# An antibody Fv against an SH3 domain-containing protein

A loop tyrosine, two positions along from a tryptophan, marked the site on this SH3 domain-containing protein, offering an aromatic ring for packing and a hydroxyl for hydrogen bonding.

Target: MKIRNNIVRALAASAFGLTLTAAGIATAGTATAASLPKACKGNVWVEPQKQVADTAVNLRSGPGTKYTSKGILYKNTRFSEYCTNWNYNWGYGKVASGPNKGKWGWVSTFHLHY

Starting Fv: VH: QVQLQESGPGLVKPSETLSLTCTVSGFISDNDNWHWVRQAPGKGLEWLGVINYDEEKEYNTPFTSRLTISVDTSKNQFSLKLSSVTAADTAVYYCARDTQRYFDHWGQGTLVTVSS VL: EIVLTQSPDFQSVTPKEKVTITCRASQSVNRYLHWYQQKPDQSPKLLIKHASTLLSGIPSRFSGSGSGTDFTLTINSLEAEDAATYYCQQQQSGRSTFGQGTKLEIK

Predicted complex (target, then binder):
């Protein structure tokens, strides 16, 4: 039995958790990625969390250092985090500034801040 | 509201296996992580391990050879088995919920005494 | 393994005094440092999450600060009910550690 508690909490708290079978609460403006990777088993945000890289970090194809780098996010690059993996070490999202703007991938959460 | 309750024998003989169950009631998410933490009498908190409903898990390093954490999703229970116990394993054992790297709900704890 | 070292181990304090407890991590934990209060024969209670965010229902005399390796829990005007043991905690890669604890007693 599985319950996406983060999505249910977001529905109750922010009125955004309607990416699943909505309960008839305000569904407008809830914008999650069209599909999230299966590895998004930690936090799943109704609204992406706006983050900033505090150092140069790889944008990776998966949640771990073994995955291919898709580019480098330099210090002060903005990153929109949509979810994390189960142990919170990797955030999945979209690069919002700099040379890799618009690319999706995984970034170490220890190098991200609000 | 989430509630956690530890259960199991309060007395275990040396060299045997300590076995505990945490029963979770209330609202449960498969994205939550469930931890075991113990506290020897008069001592600090010691983290033992974590599991989720997909059976992803981590154990504290000194315990990897003796500790097994498991989950029964049909009963909303997760369990701890600690083999080859000694008096050093006498402690209050807690289960706890982790939502974002911190433990926001704890069981009341259960004392397990390892009696020589 | 990330070791958390608290200071002091023990402090006897007079009501209404300011109390400061520190937690130092052996390597950076970003802001993912949390504080718990534990009274005798009770389960730990989360006070502060993510270094500085006070939980609902926790008195405003409690505050937290820091990032990286150095963190502080402050009680600005100690009340008798604050006599307890305080723990810091971090989690990385699903693995958690606690500080050794700081026991506060009322004079």
């Amino acid at each position: 039995m599985k319950i996406r508690n983060n999505i249910v909490r977001a529905l109750a708290a922010s009125a955004f958790g309607l990416t699943l079978t909505a309960a008839g609460i305000a569904t407008a403006g809830t914008a999650t990625a069209a599909s999230l990777p299966k590895a998004c088993k930690g936090n799943v945000w109704v609204e992406p969390q706006k983050q900033v890289a505090d150092t140069a970090v790889n944008l990776r194809s998966g949640p771990g250092t073994k995955y291919t780098s898709k580019g480098i996010l330099y210090k002060n690059t903005r990153f929109s985090e949509y979810c994390t993996n189960w142990n919170y070490n990797w955030g999945y999202g979209k690069v919002a500034s700099g040379p890799n703007k618009g690319k999706w991938g995984w970034v170490s959460t220890f190098h991200l801040h609000y | 509201q989430v509630q956690l309750q530890e259960s199991g024998p309060g007395l275990v003989k040396p060299s045997e296996t300590l076995s505990l169950t945490c029963t979770v009631s209330g609202f449960i998410s498969d994205n939550d992580n469930w931890h075991w933490v113990r506290q020897a009498p008069g001592k600090g908190l010691e983290w033992l391990g974590v599991i989720n409903y997909d059976e992803e898990k981590e154990y504290n390093t000194p315990f990897t050879s003796r500790l097994t954490i498991s989950v029964d999703t049909s009963k909303n229970q997760f369990s701890l088995k600690l083999s080859s116990v000694t008096a050093a394993d006498t402690a209050v054992y807690y289960c706890a919920r982790d939502t974002q790297r911190y433990f926001d709900h704890w069981g009341q704890g259960t004392l397990v005494t390892v009696s020589s | 393994e990330i070791v958390l070292t608290q200071s002091p181990d023990f402090q006897s304090v007079t009501p209404k005094e300011k109390v400061t407890i520190t937690c130092r991590a052996s390597q950076s934990v970003n802001r993912y440092l949390h504080w718990y209060q534990q009274k005798p024969d009770q389960s730990p209670k989360l006070l502060i999450k993510h270094a500085s965010t006070l939980l609902s229902g926790i008195p405003s005399r409690f505050s937290g600060s820091g990032s990286g390796t150095d963190f502080t829990l402050t009680i600005n005007s100690l009340e008798a009910e604050d006599a307890a043991t305080y723990y810091c905690q971090q989690q990385q890669s699903g693995r958690s550690t606690f500080g050794q604890g700081t026991k506060l007693e009322i004079k």

That tyrosine, Y88, lay against CDR-H3, while target W86 met CDR-H1 and CDR-H2, and target F110 faced mainly the light chain. Binder residues are labelled VH or VL and numbered sequentially along each chain; unlabelled residues belong to the target. All structures and changes in binding were computed, not measured. Each mutant was made from, and compared with, the baseline, the best design up to that point.

## The heavy-chain loops around Y88

VH R101Y replaced a CDR-H3 arginine that lay against Y88 and F110 and hydrogen-bonded to T109 and the Y88 backbone. It was predicted to be strongly deleterious. No reliable binding arrangement emerged, perhaps because a rigid ring could not reproduce arginine's flexible reach and multiple donors.

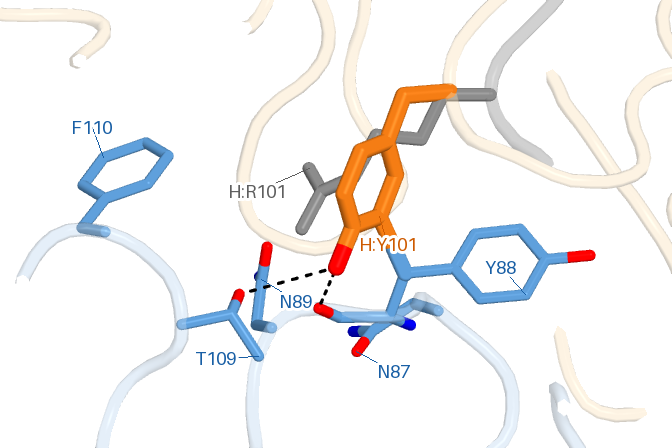
VH R101Y is shown near Y88, T109 and F110, with the old side chain gray, the new one orange and target residues blue. Each close-up shows one of several predicted models, with close polar atoms joined by dashes; the discussion ignores those that don't recur across predictions.

VH D98L/Q100L removed an aspartate hydrogen-bonded to Y88 and a glutamine resting on N43 and W45. Predicted affinity decreased. Both leucines kept the packing partners, but the Fv shifted, and VH L98 hydrogen-bonded to Y88 only through its backbone. Lost polarity at either position may have been responsible.

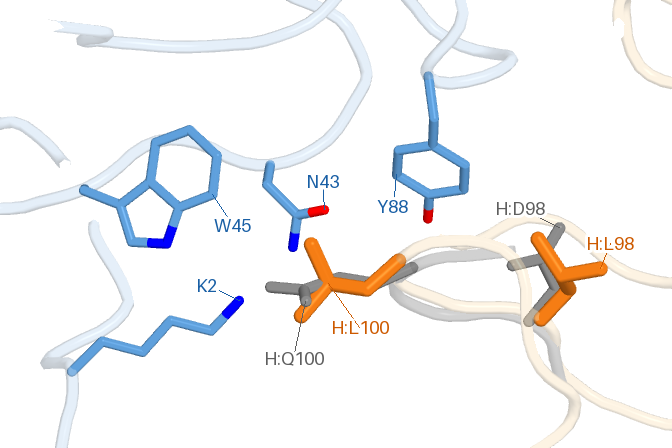
VH D98L/Q100L is shown with N43, W45 and Y88, the old binder overlaid on the new pose.

VH N33D/R101H changed the same arginine along with a CDR-H1 asparagine that hydrogen-bonded to Y88 and the W86 backbone. The modelled interface deteriorated sharply, and the Fv could not be placed with confidence. Histidine's shorter reach and the added negative charge were both plausible causes.

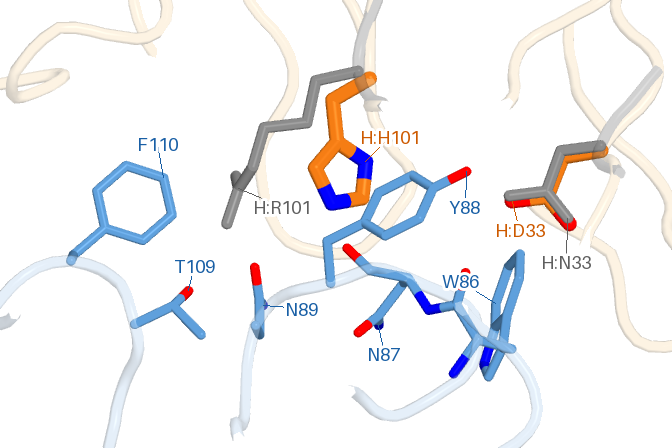
VH N33D/R101H is overlaid on the earlier pose beside W86, Y88 and T109.

In VH D30W/R97W, tryptophans replaced an aspartate that grazed R4 and an arginine without steady target contact. The pair was predicted to impair binding. VH W30 packed against R9 and VH W97 stayed unengaged. Despite gains elsewhere, hydrogen bonds from VH N31 to the G42 backbone and VH R101 to T109 disappeared, suggesting that the bulky rings disturbed their loops.

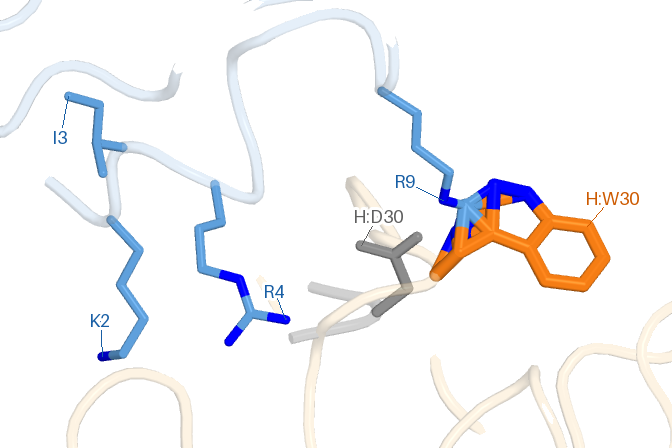
VH D30W is shown with R4 and R9.

## CDR-H3 beside N43

VH Q100N shortened the glutamine lying against N43 and W45 by one methylene. Predicted affinity increased, and this mutant became the baseline. The asparagine gave up W45 but both packed against and hydrogen-bonded to N43, while VL S28 reached F110. The shorter chain probably positioned its amide better.

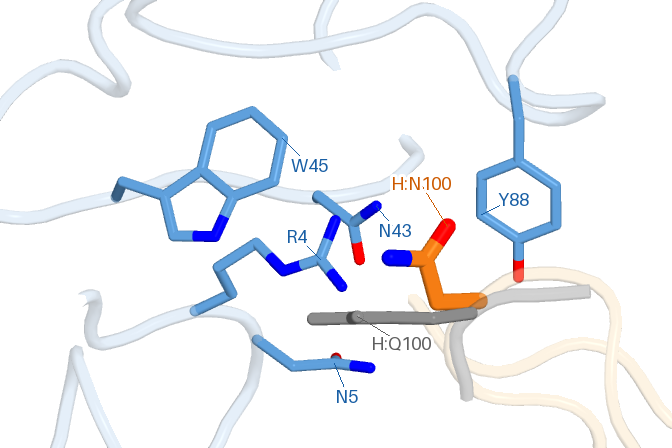
VH Q100N is shown with N43, W45 and Y88.

VH N100T exchanged that new partner of N43 for a branched, hydroxyl-bearing residue. The mutation was predicted to be deleterious. Threonine preserved the hydrogen bond but not the packing, and VL N30 lost its bond to the L112 backbone. Hydrogen bonding alone apparently did not account for asparagine's advantage.

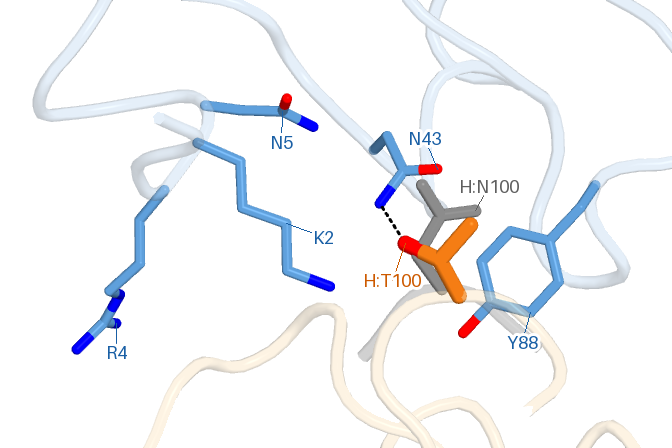
VH N100T is shown beside N43 and Y88.

## The W86 and Y88 loop and its flanks

VH N52I altered a CDR-H2 asparagine that only brushed W86. The modelled interface deteriorated. Isoleucine packed against the tryptophan, but hydrogen bonds from VH N100 to N43 and VL N30 to the L112 backbone were lost. Local packing seemingly came at the expense of the wider fit.

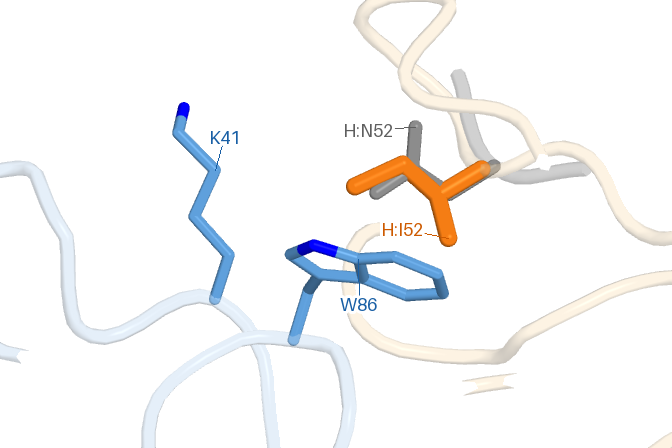
VH N52I is shown with K41 and W86.

VH D98F put a phenyl ring in place of the aspartate that packed against Y88 and hydrogen-bonded to it through both side chain and backbone. Predicted affinity fell. Only the packing survived, and the Fv shifted, costing VH N33 its W86 packing and Y88 hydrogen bond. As with leucine here, a nonpolar group appeared a poor substitute for the carboxylate.

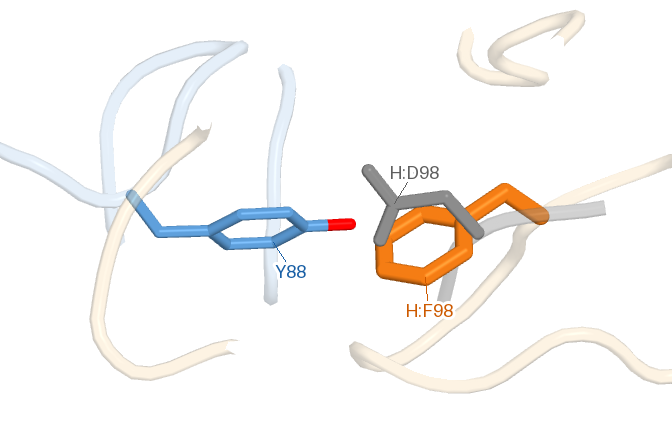
VH D98F is shown beside Y88.

VL Y32E replaced a CDR-L1 tyrosine that, in this baseline, lightly touched T109 and L112. It was predicted to impair binding. Glutamate found no steady partner, VL S28 left F110, and VL R31 lost a hydrogen bond to the L112 backbone. The ring may have supported its loop.

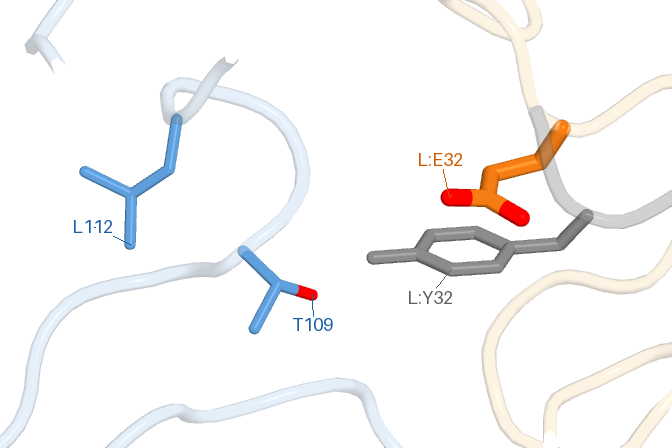
VL Y32E is shown with T109 and L112.

VH N52L placed leucine where asparagine skimmed W86. Predicted affinity decreased steeply. Leucine packed against W86, but VH N33 and VH E56 ceased to, and VH N33 lost its hydrogen bond to Y88. Displacing these existing partners could explain why leucine fared worse than isoleucine.

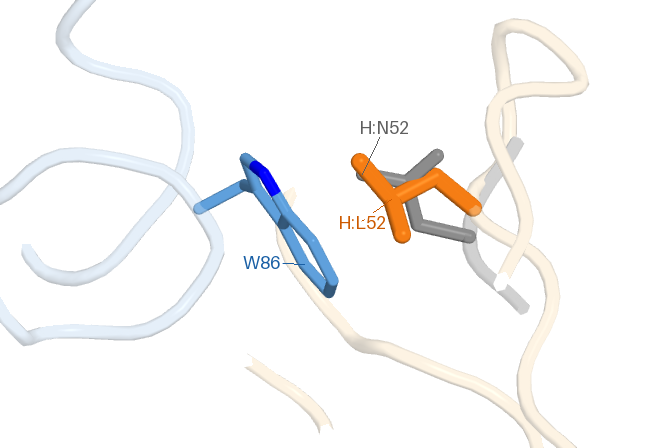
VH N52L is shown beside W86.

VH D32S/T99V changed an aspartate with no steady target contact and a threonine at the fringe of N5, N43 and Y88. The combination was predicted to be deleterious. Serine remained unengaged and valine merely grazed Y88, while the Fv shifted and VL R31 lost its bond to the L112 backbone. The local contacts offered little explanation.

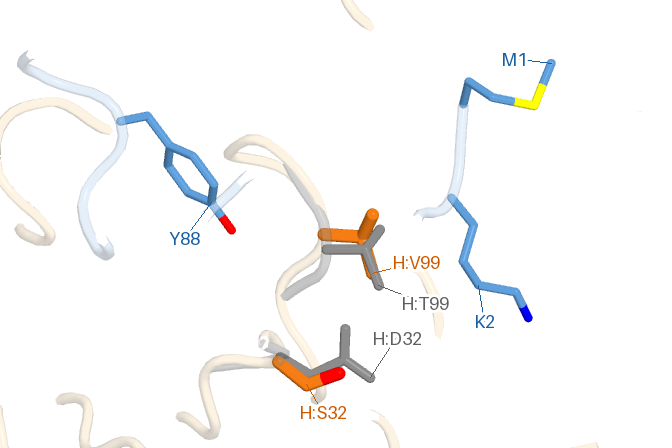
VH D32S/T99V is shown with M1, K2 and Y88, the old binder overlaid on the new pose.

## The edge at T109 and F110

VH T99R/VL N30L altered that same threonine and a CDR-L1 asparagine hydrogen-bonded to the backbones of F110 and L112. The modelled interface deteriorated. VH R99 only brushed Y88, and VL L30 scarcely reached T109 and F110. Leucine's inability to replace the amide's hydrogen bonds was a likely cost, although neither mutation was tested alone.

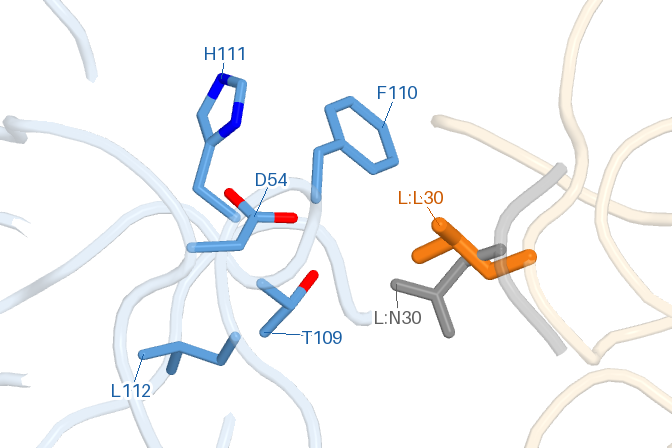
VL N30L is shown with T109, F110 and L112.

VH R101I substituted a short hydrophobic branch for the arginine that linked Y88 and T109. It was predicted to impair binding severely, leaving no dependable model of the complex. Together with the tyrosine and histidine mutants, this suggested a need for arginine's length, charge or hydrogen-bond donors.

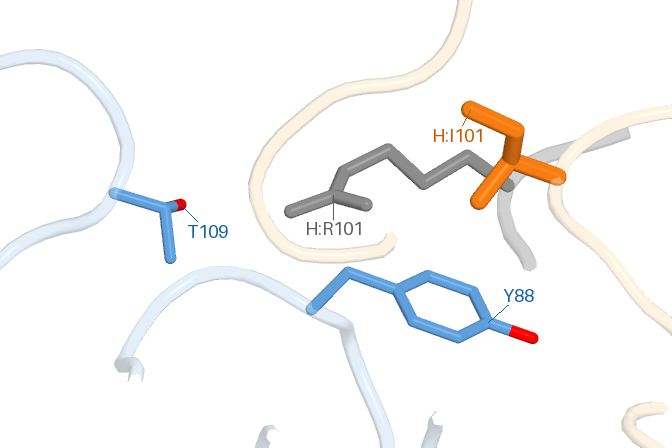
VH R101I is shown with Y88 and T109.

## CDR-L3 beside N87 and Y88

VL Q92L/G94A replaced a glutamine lying against F110 and a glycine that hardly reached N87. The pair was predicted to be beneficial and joined VH Q100N in the baseline. Leucine kept the F110 contact, while alanine packed against N87 and Y88 and formed a backbone-to-backbone hydrogen bond with N87.

The Fv shifted, gaining a salt bridge from VH E56 to K41 and hydrogen bonds from VH E58 to N87 and VH R101 to N43, but losing those from VH N31 to G42 and VH N33 to Y88. Leucine probably suited the phenyl ring and alanine may have filled a small gap, but their contributions could not be separated.

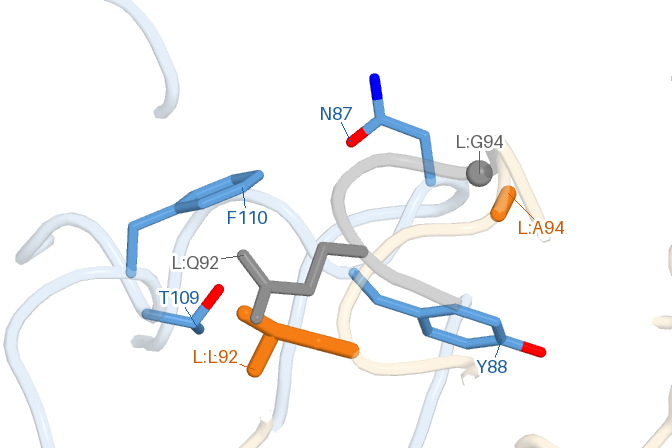
VL Q92L/G94A is shown with N87, Y88 and F110, the old binder overlaid on the new pose.

VL Q91G removed a side chain in marginal contact with Y88. Predicted affinity increased, and the mutation was kept. Glycine touched Y88 just as lightly, but the Fv moved again: VH N100 recovered its hydrogen bond to N43, while VH R101 lost its bond to the Y88 backbone. Reduced bulk or greater backbone freedom may have let the loops settle.

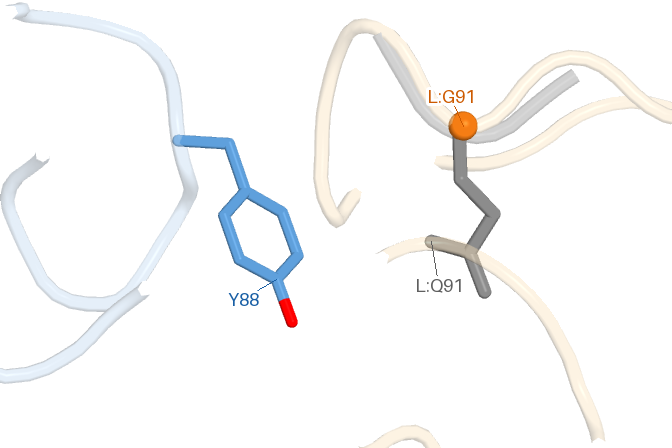
VL Q91G is shown beside Y88.

## The interface as a whole

The best design combined VH Q100N with VL Q91G/Q92L/G94A. Its interface was modelled with confidence, and it was predicted to bind far better than the starting Fv.

Final Fv: VH: QVQLQESGPGLVKPSETLSLTCTVSGFISDNDNWHWVRQAPGKGLEWLGVINYDEEKEYNTPFTSRLTISVDTSKNQFSLKLSSVTAADTAVYYCARDTNRYFDHWGQGTLVTVSS VL: EIVLTQSPDFQSVTPKEKVTITCRASQSVNRYLHWYQQKPDQSPKLLIKHASTLLSGIPSRFSGSGSGTDFTLTINSLEAEDAATYYCQQGLSARSTFGQGTKLEIK

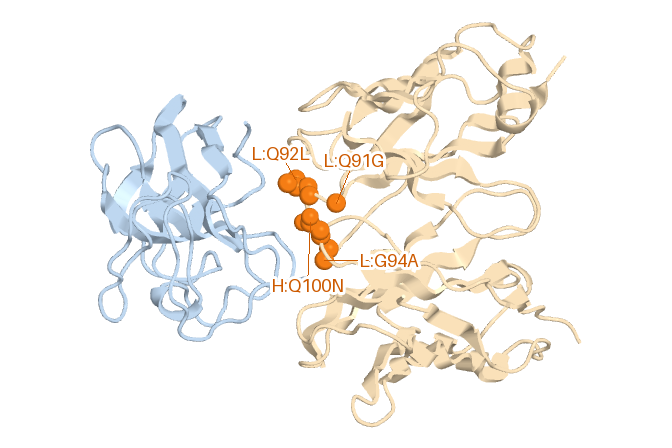
The final complex is shown with the target pale blue, the binder pale orange and the side chains changed from the start as orange spheres.

The predictions favored a largely polar surround for the target's aromatic loop, with VH D98 and VH R101 at Y88, and VH N33, VH V50, VH E56 and VH E58 around W86. Acidic VH D54 and VH E56 complemented K41, and a short amide at VH 100 suited N43. In the light chain, the preferred arrangement placed small residues at VL 91 and VL 94, leucine at VL 92 against F110, and an amide at VL 30 for the L112 backbone.

The predictions argued most strongly against replacing VH R101. They also disfavored hydrophobic residues at VH 52 and VH 98, glutamate at VL 32, and paired tryptophans at VH 30 and VH 97. On this aromatic site, they rewarded compact side chains and well-placed hydrogen bonds over added hydrophobic bulk.